Engineer: The starting design is a 63-residue minibinder against a ribosomal protein L7/L12 C-terminal domain-containing protein from unclassified Caudoviricetes, possibly just one domain of it.

Target: MSVSRKQIKKAIHRLRVDGKTPNEVIEFIMNKLCENVSKNESQKFQEEYQRAIKVDTSKLSGLMNGVTFNTGNGLLIKRTYNVLCHNFKTLTKTEFPLSYEDTNEMIKVLRDRNRLQAVKLVKINSGLGLRESKDIIDEIFPYV

Starting design: QRERERERERLRLARIADFLQGVADARLERRLNRARAAGGSDAELRRIRRDYLEIVGAIEYLV

Structure prediction before any mutation:
């Protein structure tokens, strides 16, 4: 392949994606990928896409393995947050969807025993659905 | 709050881009293999590669 980055930038300009929303760009890409494929292949691809973008939180056993809280404030330090993120990626094949700061905010709420508020924070800060947010909380809460 | 929302969107788009890139790569390989097996011209191979680069460019624009 003998294509430079300049040629790639030129191709981007010609794609008519400038000014499109992320969803419009995704639709453009999906349409390009489905050109000249059968209806069955297109439907299978759409199903694979939906699975790929959905975070599967049905099997979170082991999420808290090796995760410990700082004895002084009861929160994660960066090292243990990284362990949590690694465990999540291993279990779900997706990146943990909360920042270090948001995770510790959620933990503070759980230390106040307010499960409902913690679920709401996870949902708001991660963009996950309610079920996925509950699954995460239900695995973490027993260790808080 | 606004920074947290941008980070969530960035993570979502990165996950989507990773998926689409994998599909695009597999599609390129399949199409090149099929064209070579059928005795496809250099013009046909260039068209397949150009199509792939358009897809990659859109993916890079996305993230």
């Amino acid at each position: 392949m003998s294509v430079s980055r300049k040629q790639i930038k030129k191709a981007i300009h010609r794609l008519r994606v400038d000014g499109k929303t992320p969803n419009e760009v995704i639709e453009f890409i999906m349409n390009k990928l489905c050109e000249n494929v059968s209806k069955n292949e297109s439907q299978k691809f759409q199903e694979e896409y939906q699975r790929a973008i959905k975070v599967d939180t049905s099997k979170l056993s082991g999420l808290m393995n090796g995760v410990t809280f700082n004895t002084g404030n009861g929160l994660l330090i960066k090292r243990t947050y990284n362990v949590l993120c690694h465990n999540f990626k291993t279990l779900t094949k997706t990146e943990f969807p909360l920042s270090y700061e948001d995770t510790n905010e959620m933990i503070k709420v759980l230390r106040d025993r307010n499960r409902l508020q913690a679920v709401k924070l996870v949902k708001i800060n991660s963009g996950l659905g309610l079920r996925e947010s509950k699954d995460i909380i239900d695995e973490i809460f027993p260790y808080v | 709050q606004r920074e947290r929302e941008r980070e969530r969107e960035r993570l979502r788009l990165a996950r989507i881009a990773d998926f689409l890139q994998g599909v695009a790569d597999a599609r390129l390989e399949r199409r090149l293999n099929r064209a070579r097996a059928a005795g496809g011209s250099d013009a046909e191979l260039r068209r397949i590669r150009r199509d792939y680069l358009e897809i990659v460019g859109a993916i890079e624009y996305l993230v």

How does the binder sit?

Analyst: It uses two helices. On the first, Ile16, Phe19, Leu20 and Val23 cover a largely hydrophobic target surface including Ile26, Ile29, Leu33, Phe45 and Tyr49. On the second, Tyr61 and Leu62 meet target Val25, while Asp51 and Glu54 pair with target Lys32. Every structure and binding verdict here is computed, not measured.

Engineer: With the binder's arginine 12 to tyrosine and phenylalanine 19 to asparagine, is binding tightened or loosened?

Analyst: Greatly loosened, by the look of the prediction, with no reliable pose. Arg12 only grazed the target, but Phe19 lay against target Phe45, Glu48, Tyr49 and Ala52. A small polar amide is probably a poor substitute for that ring.

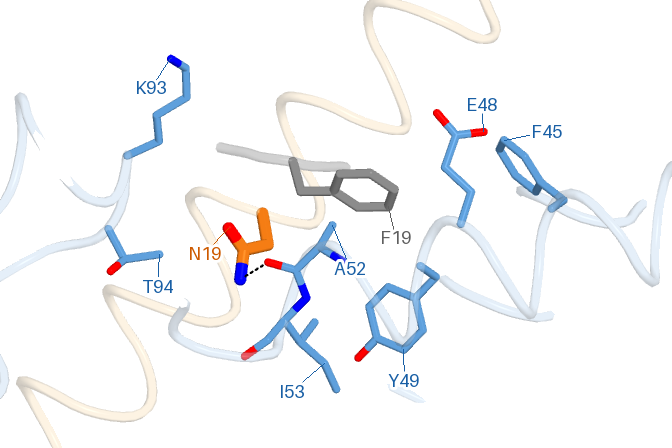
Phenylalanine 19 to asparagine near target Phe45, Tyr49 and Ala52, with the old side chain gray, the new orange and target residues blue. Here and below, any dashes link polar atoms that lie close in one sampled model; a bond that most other predictions lack is treated as absent in the text.

Engineer: What verdict would you give arginine 30 to phenylalanine with leucine 62 to glycine?

Analyst: Unfavourable; predicted binding goes down. Leu62 covered target Pro22, Val25 and Ile26, which glycine has no side chain to do. Phe30 merely brushes target Glu41, and the binder shifts. Lost packing at the helix end is the likelier cause.

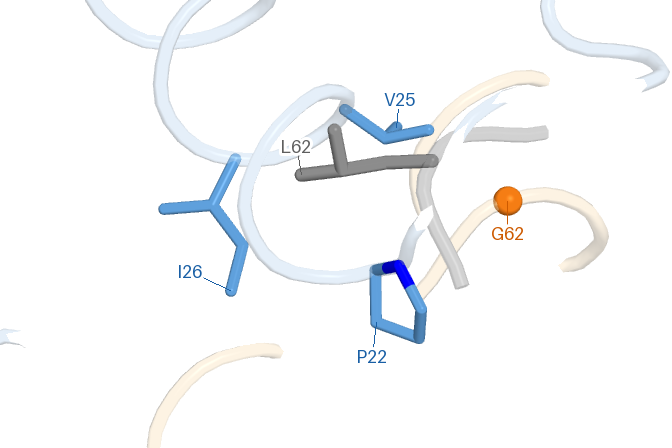
Leucine 62 to glycine beside target Pro22, Val25 and Ile26.

Engineer: Is it true that phenylalanine 19 to valine with valine 23 to isoleucine would leave binding unaffected?

Analyst: Yes, essentially unaffected in the model. Val19 keeps target Tyr49 and Ala52 but gives up Phe45 and Glu48. The longer Ile23 touches both of those, so one hydrophobic neighbour may compensate for the other.

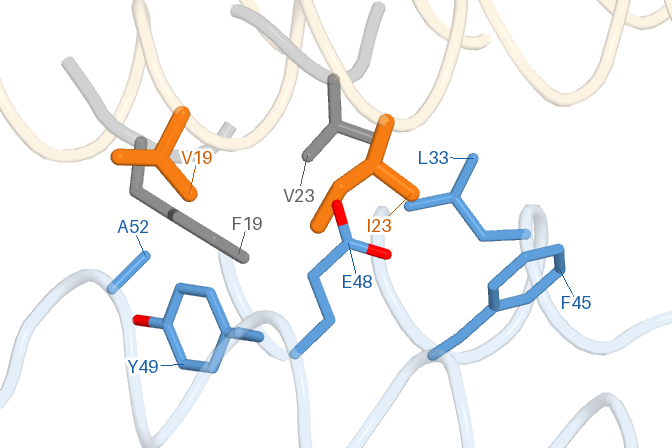
Phenylalanine 19 to valine and valine 23 to isoleucine, with target Leu33, Phe45, Glu48 and Tyr49.

Engineer: Do arginine 50 to lysine and tyrosine 61 to histidine tighten or loosen binding?

Analyst: Seemingly neither, as predicted. Position 50 has no lasting contact either way. His61 keeps target Val17 but loses Asp18, Val25 and a hydrogen bond to the Gly19 backbone. A smaller ring appears sufficient in this pose.

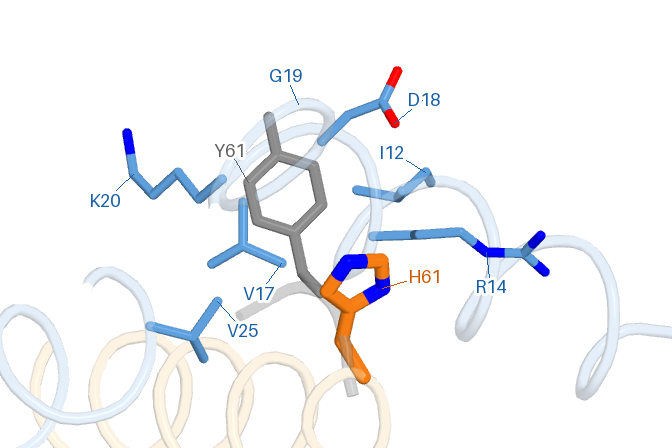
Tyrosine 61 to histidine near target Val17, Asp18, Gly19 and Val25.

Engineer: Your verdict on leucine 20 to phenylalanine with valine 23 to arginine?

Analyst: Favourable; predicted binding goes up, making this the running best. Leu20 reached only target Ile29, whereas Phe20 also spans Ile26, Met30, Leu33 and Tyr49. Arg23 stays against target Phe45 and adds a salt bridge to Glu48. Fuller hydrophobic packing and the charge pair could both contribute.

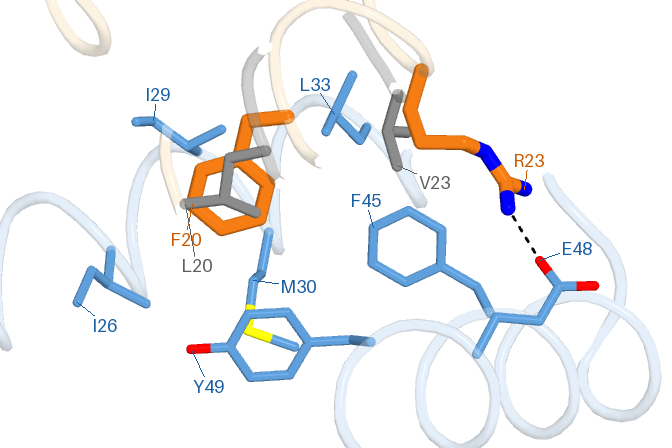
Leucine 20 to phenylalanine and valine 23 to arginine among target Ile26, Ile29, Met30, Phe45, Glu48 and Tyr49.

Engineer: Would arginine 4 to serine with aspartate 51 to serine leave binding unaffected?

Analyst: Yes, the prediction hardly moves. The serines give up salt bridges from Arg4 to target Asp102 and from Asp51 to target Lys32. Exposed charge pairs are often worth little, and removing Asp51 may also ease repulsion from target Glu35.

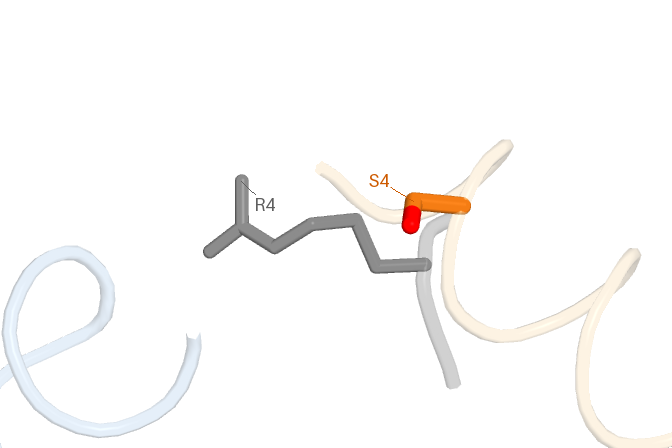
Arginine 4 to serine, with the old binder laid onto the new pose and no target residue close enough to draw.

Engineer: With glycine 57 to alanine and glutamate 60 to glutamine, is binding tighter or looser?

Analyst: Neither, by the look of the model. Alanine's methyl settles against target Ala11, which glycine only skimmed, while neutral Gln60 loses the salt bridge to target Arg5. The effects may cancel, or both be small.

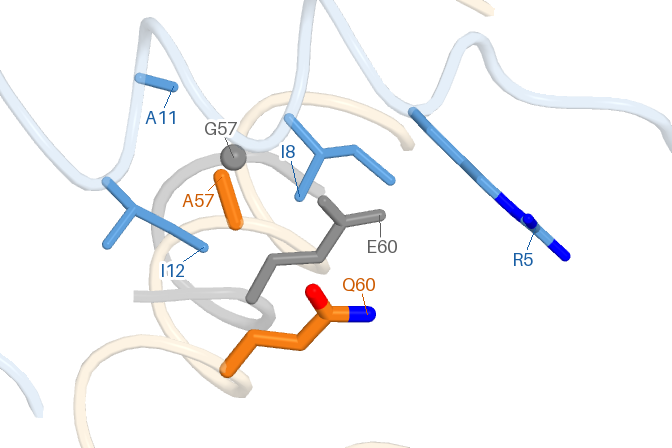
Glycine 57 to alanine and glutamate 60 to glutamine near target Arg5, Ile8, Ala11 and Ile12.

Engineer: How would you judge leucine 11 to glutamate with leucine 62 to isoleucine?

Analyst: Favourably; computed binding rises, and this becomes the running best. Position 11 makes no steady contact before or after, and Ile62 meets the same target Pro22, Val25 and Ile26 as leucine. The contacts don't explain the gain, though isoleucine might fit more snugly, and glutamate suits an exposed site.

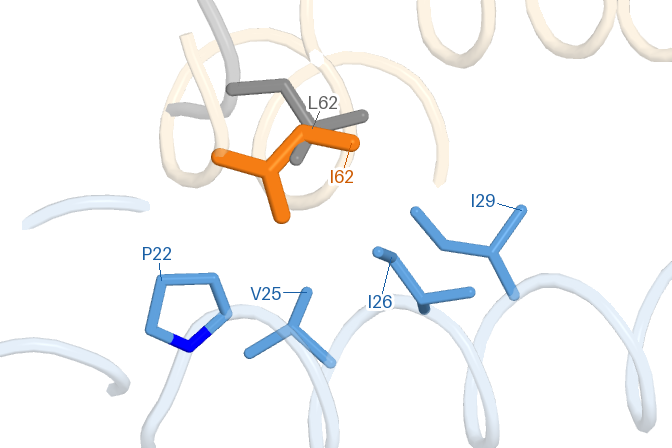
Leucine 62 to isoleucine beside target Pro22, Val25, Ile26 and Ile29.

Engineer: Is binding unaffected by leucine 53 to glutamine with glycine 57 to alanine?

Analyst: No, it is predicted to drop. Leu53 rested on target Ser4, Gln7 and Ile8, but neither new residue holds a contact here. Ala57 was tolerated earlier, so the loss may come from Gln53 or from the combination.

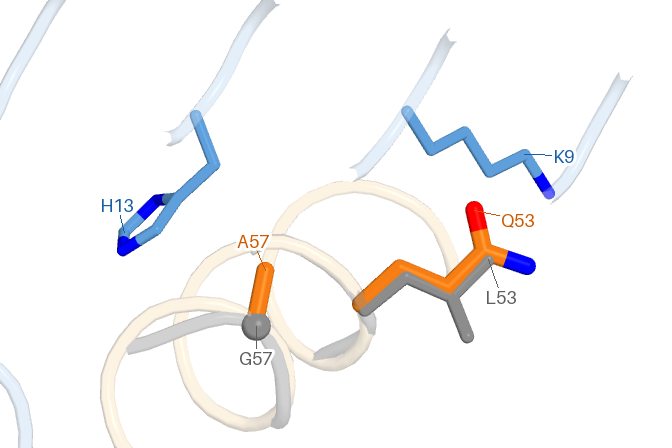
Leucine 53 to glutamine and glycine 57 to alanine near target Lys9 and His13, with the old binder laid onto the new pose.

Engineer: Do arginine 4 to tyrosine and tyrosine 61 to valine strengthen or weaken binding?

Analyst: Weaken it, the model suggests. Position 4 is off the target either way. Tyr61 by now lies against target Leu15, Arg16, Lys20 and Val25, hydrogen bonding to the Lys20 backbone. Valine touches target Ile12, Leu15 and Val25, but probably lacks the reach and polar tip to replace it.

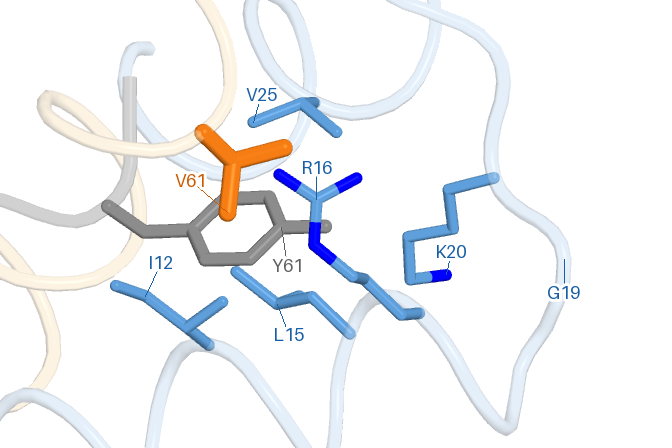
Tyrosine 61 to valine among target Ile12, Leu15, Arg16, Lys20 and Val25.

Engineer: What verdict for phenylalanine 19 to tyrosine with isoleucine 62 to valine?

Analyst: Very unfavourable; predicted binding falls sharply. The binder shifts, Tyr19 retains only target Phe45, and the shorter Val62 loses target Pro22. The added hydroxyl may be hard to accommodate, but either mutation could be responsible.

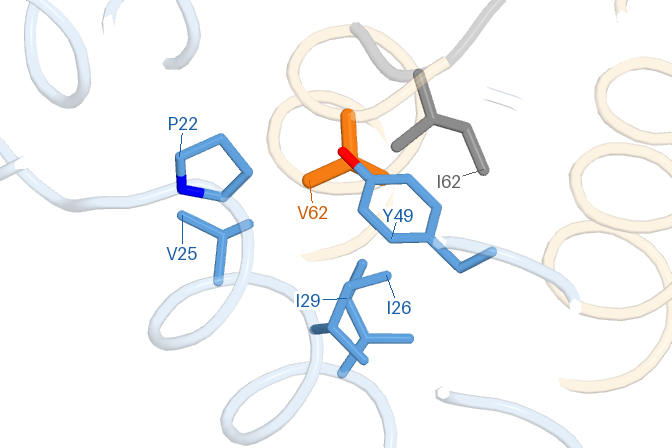
Isoleucine 62 to valine near target Pro22, Val25 and Ile26, with the old binder laid onto the new pose.

Engineer: Would phenylalanine 20 to leucine with arginine 23 to lysine leave binding as it is?

Analyst: No, modelled binding would drop. Leu20 keeps target Ile29 and Met30 but loses Ile26, Leu33 and Tyr49. Lys23 slips off target Leu33 yet preserves the Glu48 salt bridge, which points to lost packing as the cause.

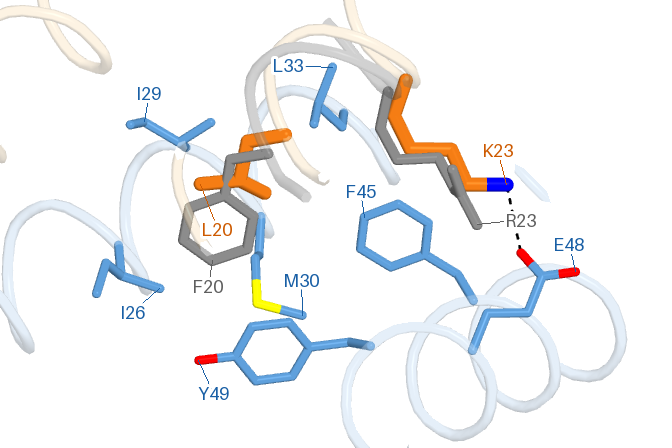
Phenylalanine 20 to leucine and arginine 23 to lysine, with target Ile26, Ile29, Leu33, Glu48 and Tyr49.

Engineer: With arginine 23 to leucine and tyrosine 61 to glutamate, does binding tighten or loosen?

Analyst: It loosens a great deal in the prediction. Leu23 keeps target Leu33 but loses Phe45 and the bridge to Glu48. Glu61 gives up the ring's packing and backbone hydrogen bond, scarcely touching target Val17 and Val25. Both helices lose contacts, so the cost may be shared.

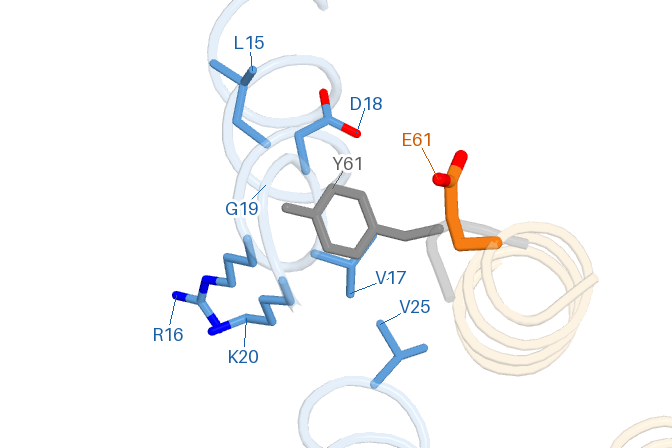
Tyrosine 61 to glutamate near target Leu15, Val17, Lys20 and Val25.

Engineer: And your verdict on isoleucine 16 to tyrosine with glutamate 60 to proline?

Analyst: Strongly unfavourable; predicted binding plunges and no dependable pose emerges. Ile16 fitted against target Ile26, Tyr49 and Ile53, where tyrosine may be too bulky. Proline cannot keep Glu60's bridge to target Arg5 and could disrupt the second helix.

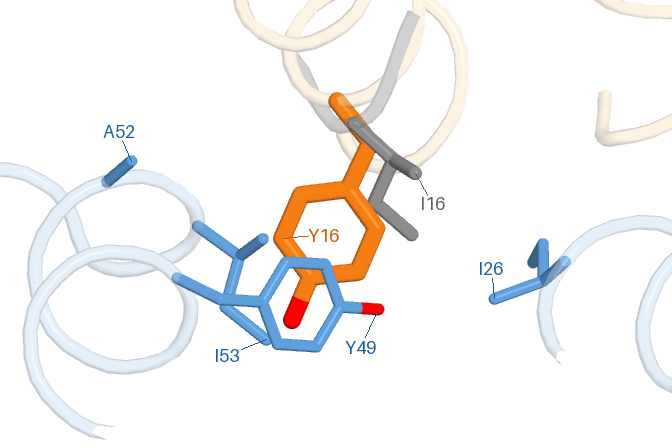
Isoleucine 16 to tyrosine near target Ile26, Tyr49 and Ile53, with the variant laid onto the earlier design's pose.

Engineer: Is it true that glutamate 60 to serine with isoleucine 62 to lysine would make no difference?

Analyst: No, binding is expected to fall steeply, and the binder finds no convincing placement. Losing Glu60's bridge to target Arg5 was tolerated before, so the stronger suspect is lysine's charge against nonpolar target Pro22, Val25 and Ile26.

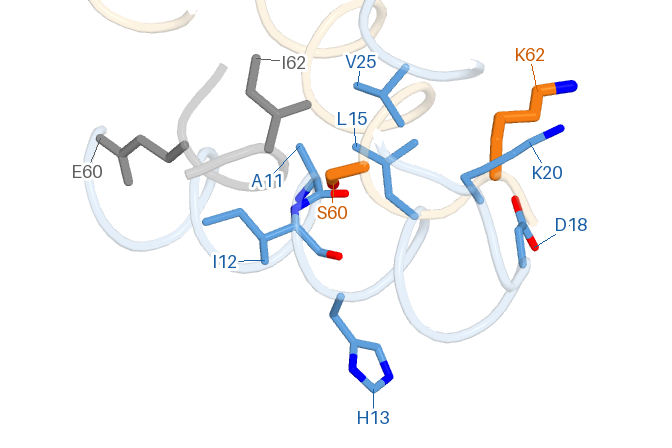
Glutamate 60 to serine and isoleucine 62 to lysine near target Ile12, Leu15 and Val25, with the variant laid onto the earlier design's pose.

Engineer: Is binding tightened or loosened by glycine 22 to proline with leucine 53 to glutamine?

Analyst: Tightened, by the look of the prediction, and this is now the running best. Gln53 keeps target Gln7 and Ile8 and trades Ser4 for Val3, which binder Tyr52 also reaches. Position 22 stays off the target, so the proline, unusual within a helix, may act through the binder's shape. Glutamine fared worse alongside Ala57, so its value seems to depend on context.

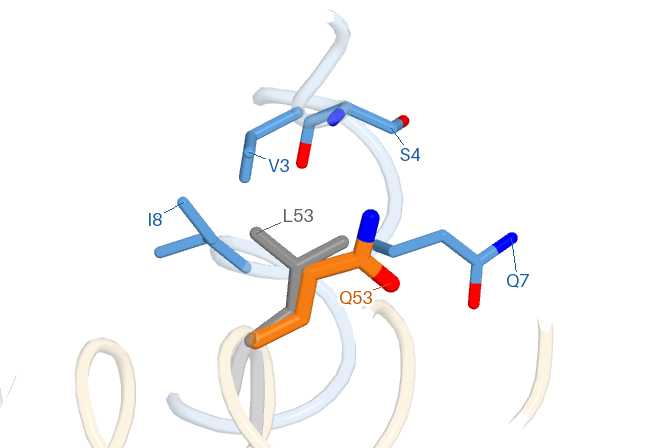
Leucine 53 to glutamine beside target Val3, Ser4, Gln7 and Ile8, with the old binder laid onto the new pose.

Engineer: What verdict would you give phenylalanine 20 to leucine with glutamine 53 to leucine?

Analyst: Very unfavourable; computed binding goes far down. Leu20 holds only target Ile29, and Leu53 keeps target Val3 and Gln7 but loses Ile8. Both designs that remove the Phe20 ring suffer, suggesting it matters, although neither isolates it.

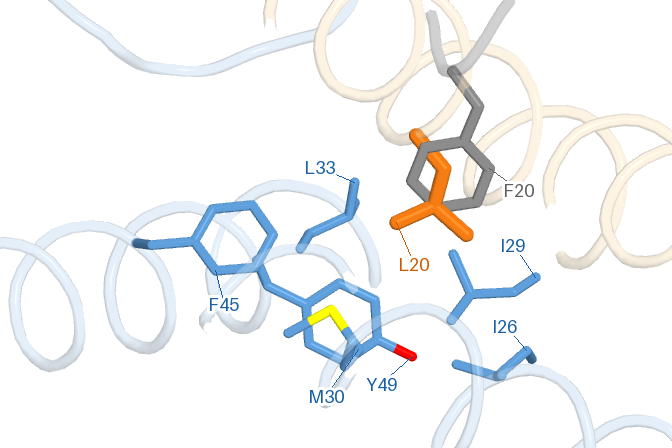
Phenylalanine 20 to leucine among target Ile26, Ile29, Met30, Leu33 and Tyr49.

Engineer: Would glutamate 9 to methionine with glutamine 53 to glutamate leave binding unaffected?

Analyst: No, the model has it dropping heavily. Position 9 is clear of the target either way, while Glu53 loses target Val3, Gln7 and Ile8. It resembles glutamine in shape, so the charge is plausibly unwelcome on that partly hydrophobic surface.

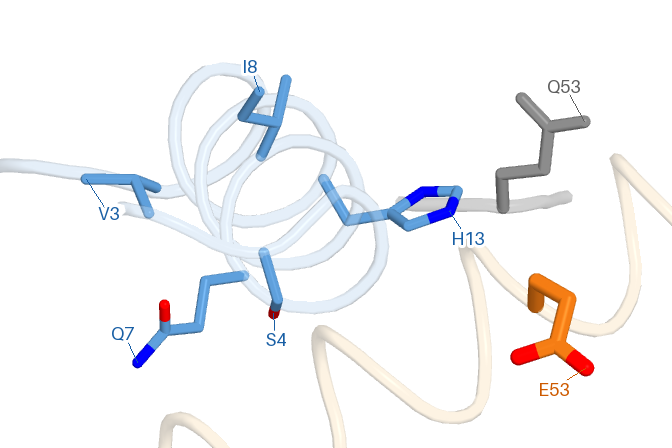
Glutamine 53 to glutamate near target Val3, Gln7 and Ile8.

Engineer: With phenylalanine 19 to asparagine and glutamate 54 to arginine, is binding tightened or loosened?

Analyst: Much loosened, as predicted, with no trustworthy pose. Asparagine again replaces the ring that lay on target Phe45 and Tyr49. Arg54 also puts a positive charge where glutamate paired with target Arg14, which could add repulsion.

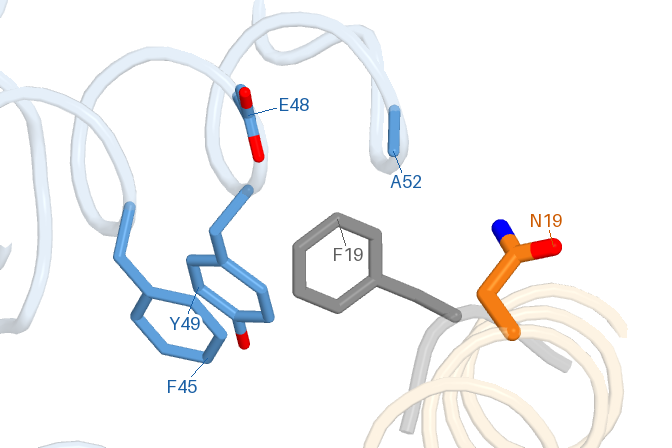
Phenylalanine 19 to asparagine near target Phe45, Glu48, Tyr49 and Ala52, with the variant laid onto the earlier design's pose.

Engineer: Which design comes out best overall?

Analyst: The one carrying leucine 11 to glutamate, leucine 20 to phenylalanine, glycine 22 to proline, valine 23 to arginine, leucine 53 to glutamine and leucine 62 to isoleucine. It is predicted to bind far better than the start, with a confidently modelled interface.

Final design: QRERERERERERLARIADFFQPRADARLERRLNRARAAGGSDAELRRIRRDYQEIVGAIEYIV

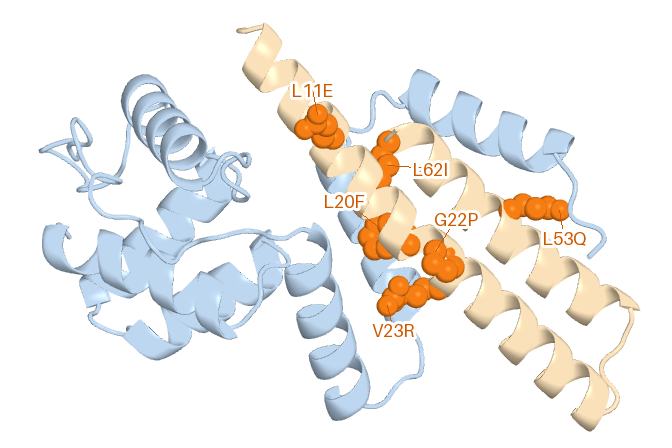
The whole final complex, with the target pale blue, the binder pale orange and side chains that differ from the start as orange spheres.

Engineer: So what does this target want from a binder?

Analyst: The predictions favour a well-filled hydrophobic centre, though paired mutations leave individual credit uncertain. On the binder's first helix, that means Ile16 against target Ile26, Tyr49 and Ile53, Phe19 against Phe45 and Tyr49, and Phe20 across Ile26, Ile29, Met30 and Leu33. Valine can serve at 19 when Ile23 helps. At the edge, Arg23 both packs and pairs with target Glu48.

On the second helix, they favour an aromatic residue at 61, isoleucine or leucine at 62 against target Pro22, Val25 and Ile26, and an uncharged residue at 53, with glutamine preferred alongside binder Pro22. The salt bridges from binder positions 4, 51 and 60 look dispensable.

They argue against asparagine or tyrosine at 19, shrinking 20 or 62, charge at 53, 61 or 62, and, less certainly, extra bulk at 16, proline at 60 or a positive residue facing target Arg14.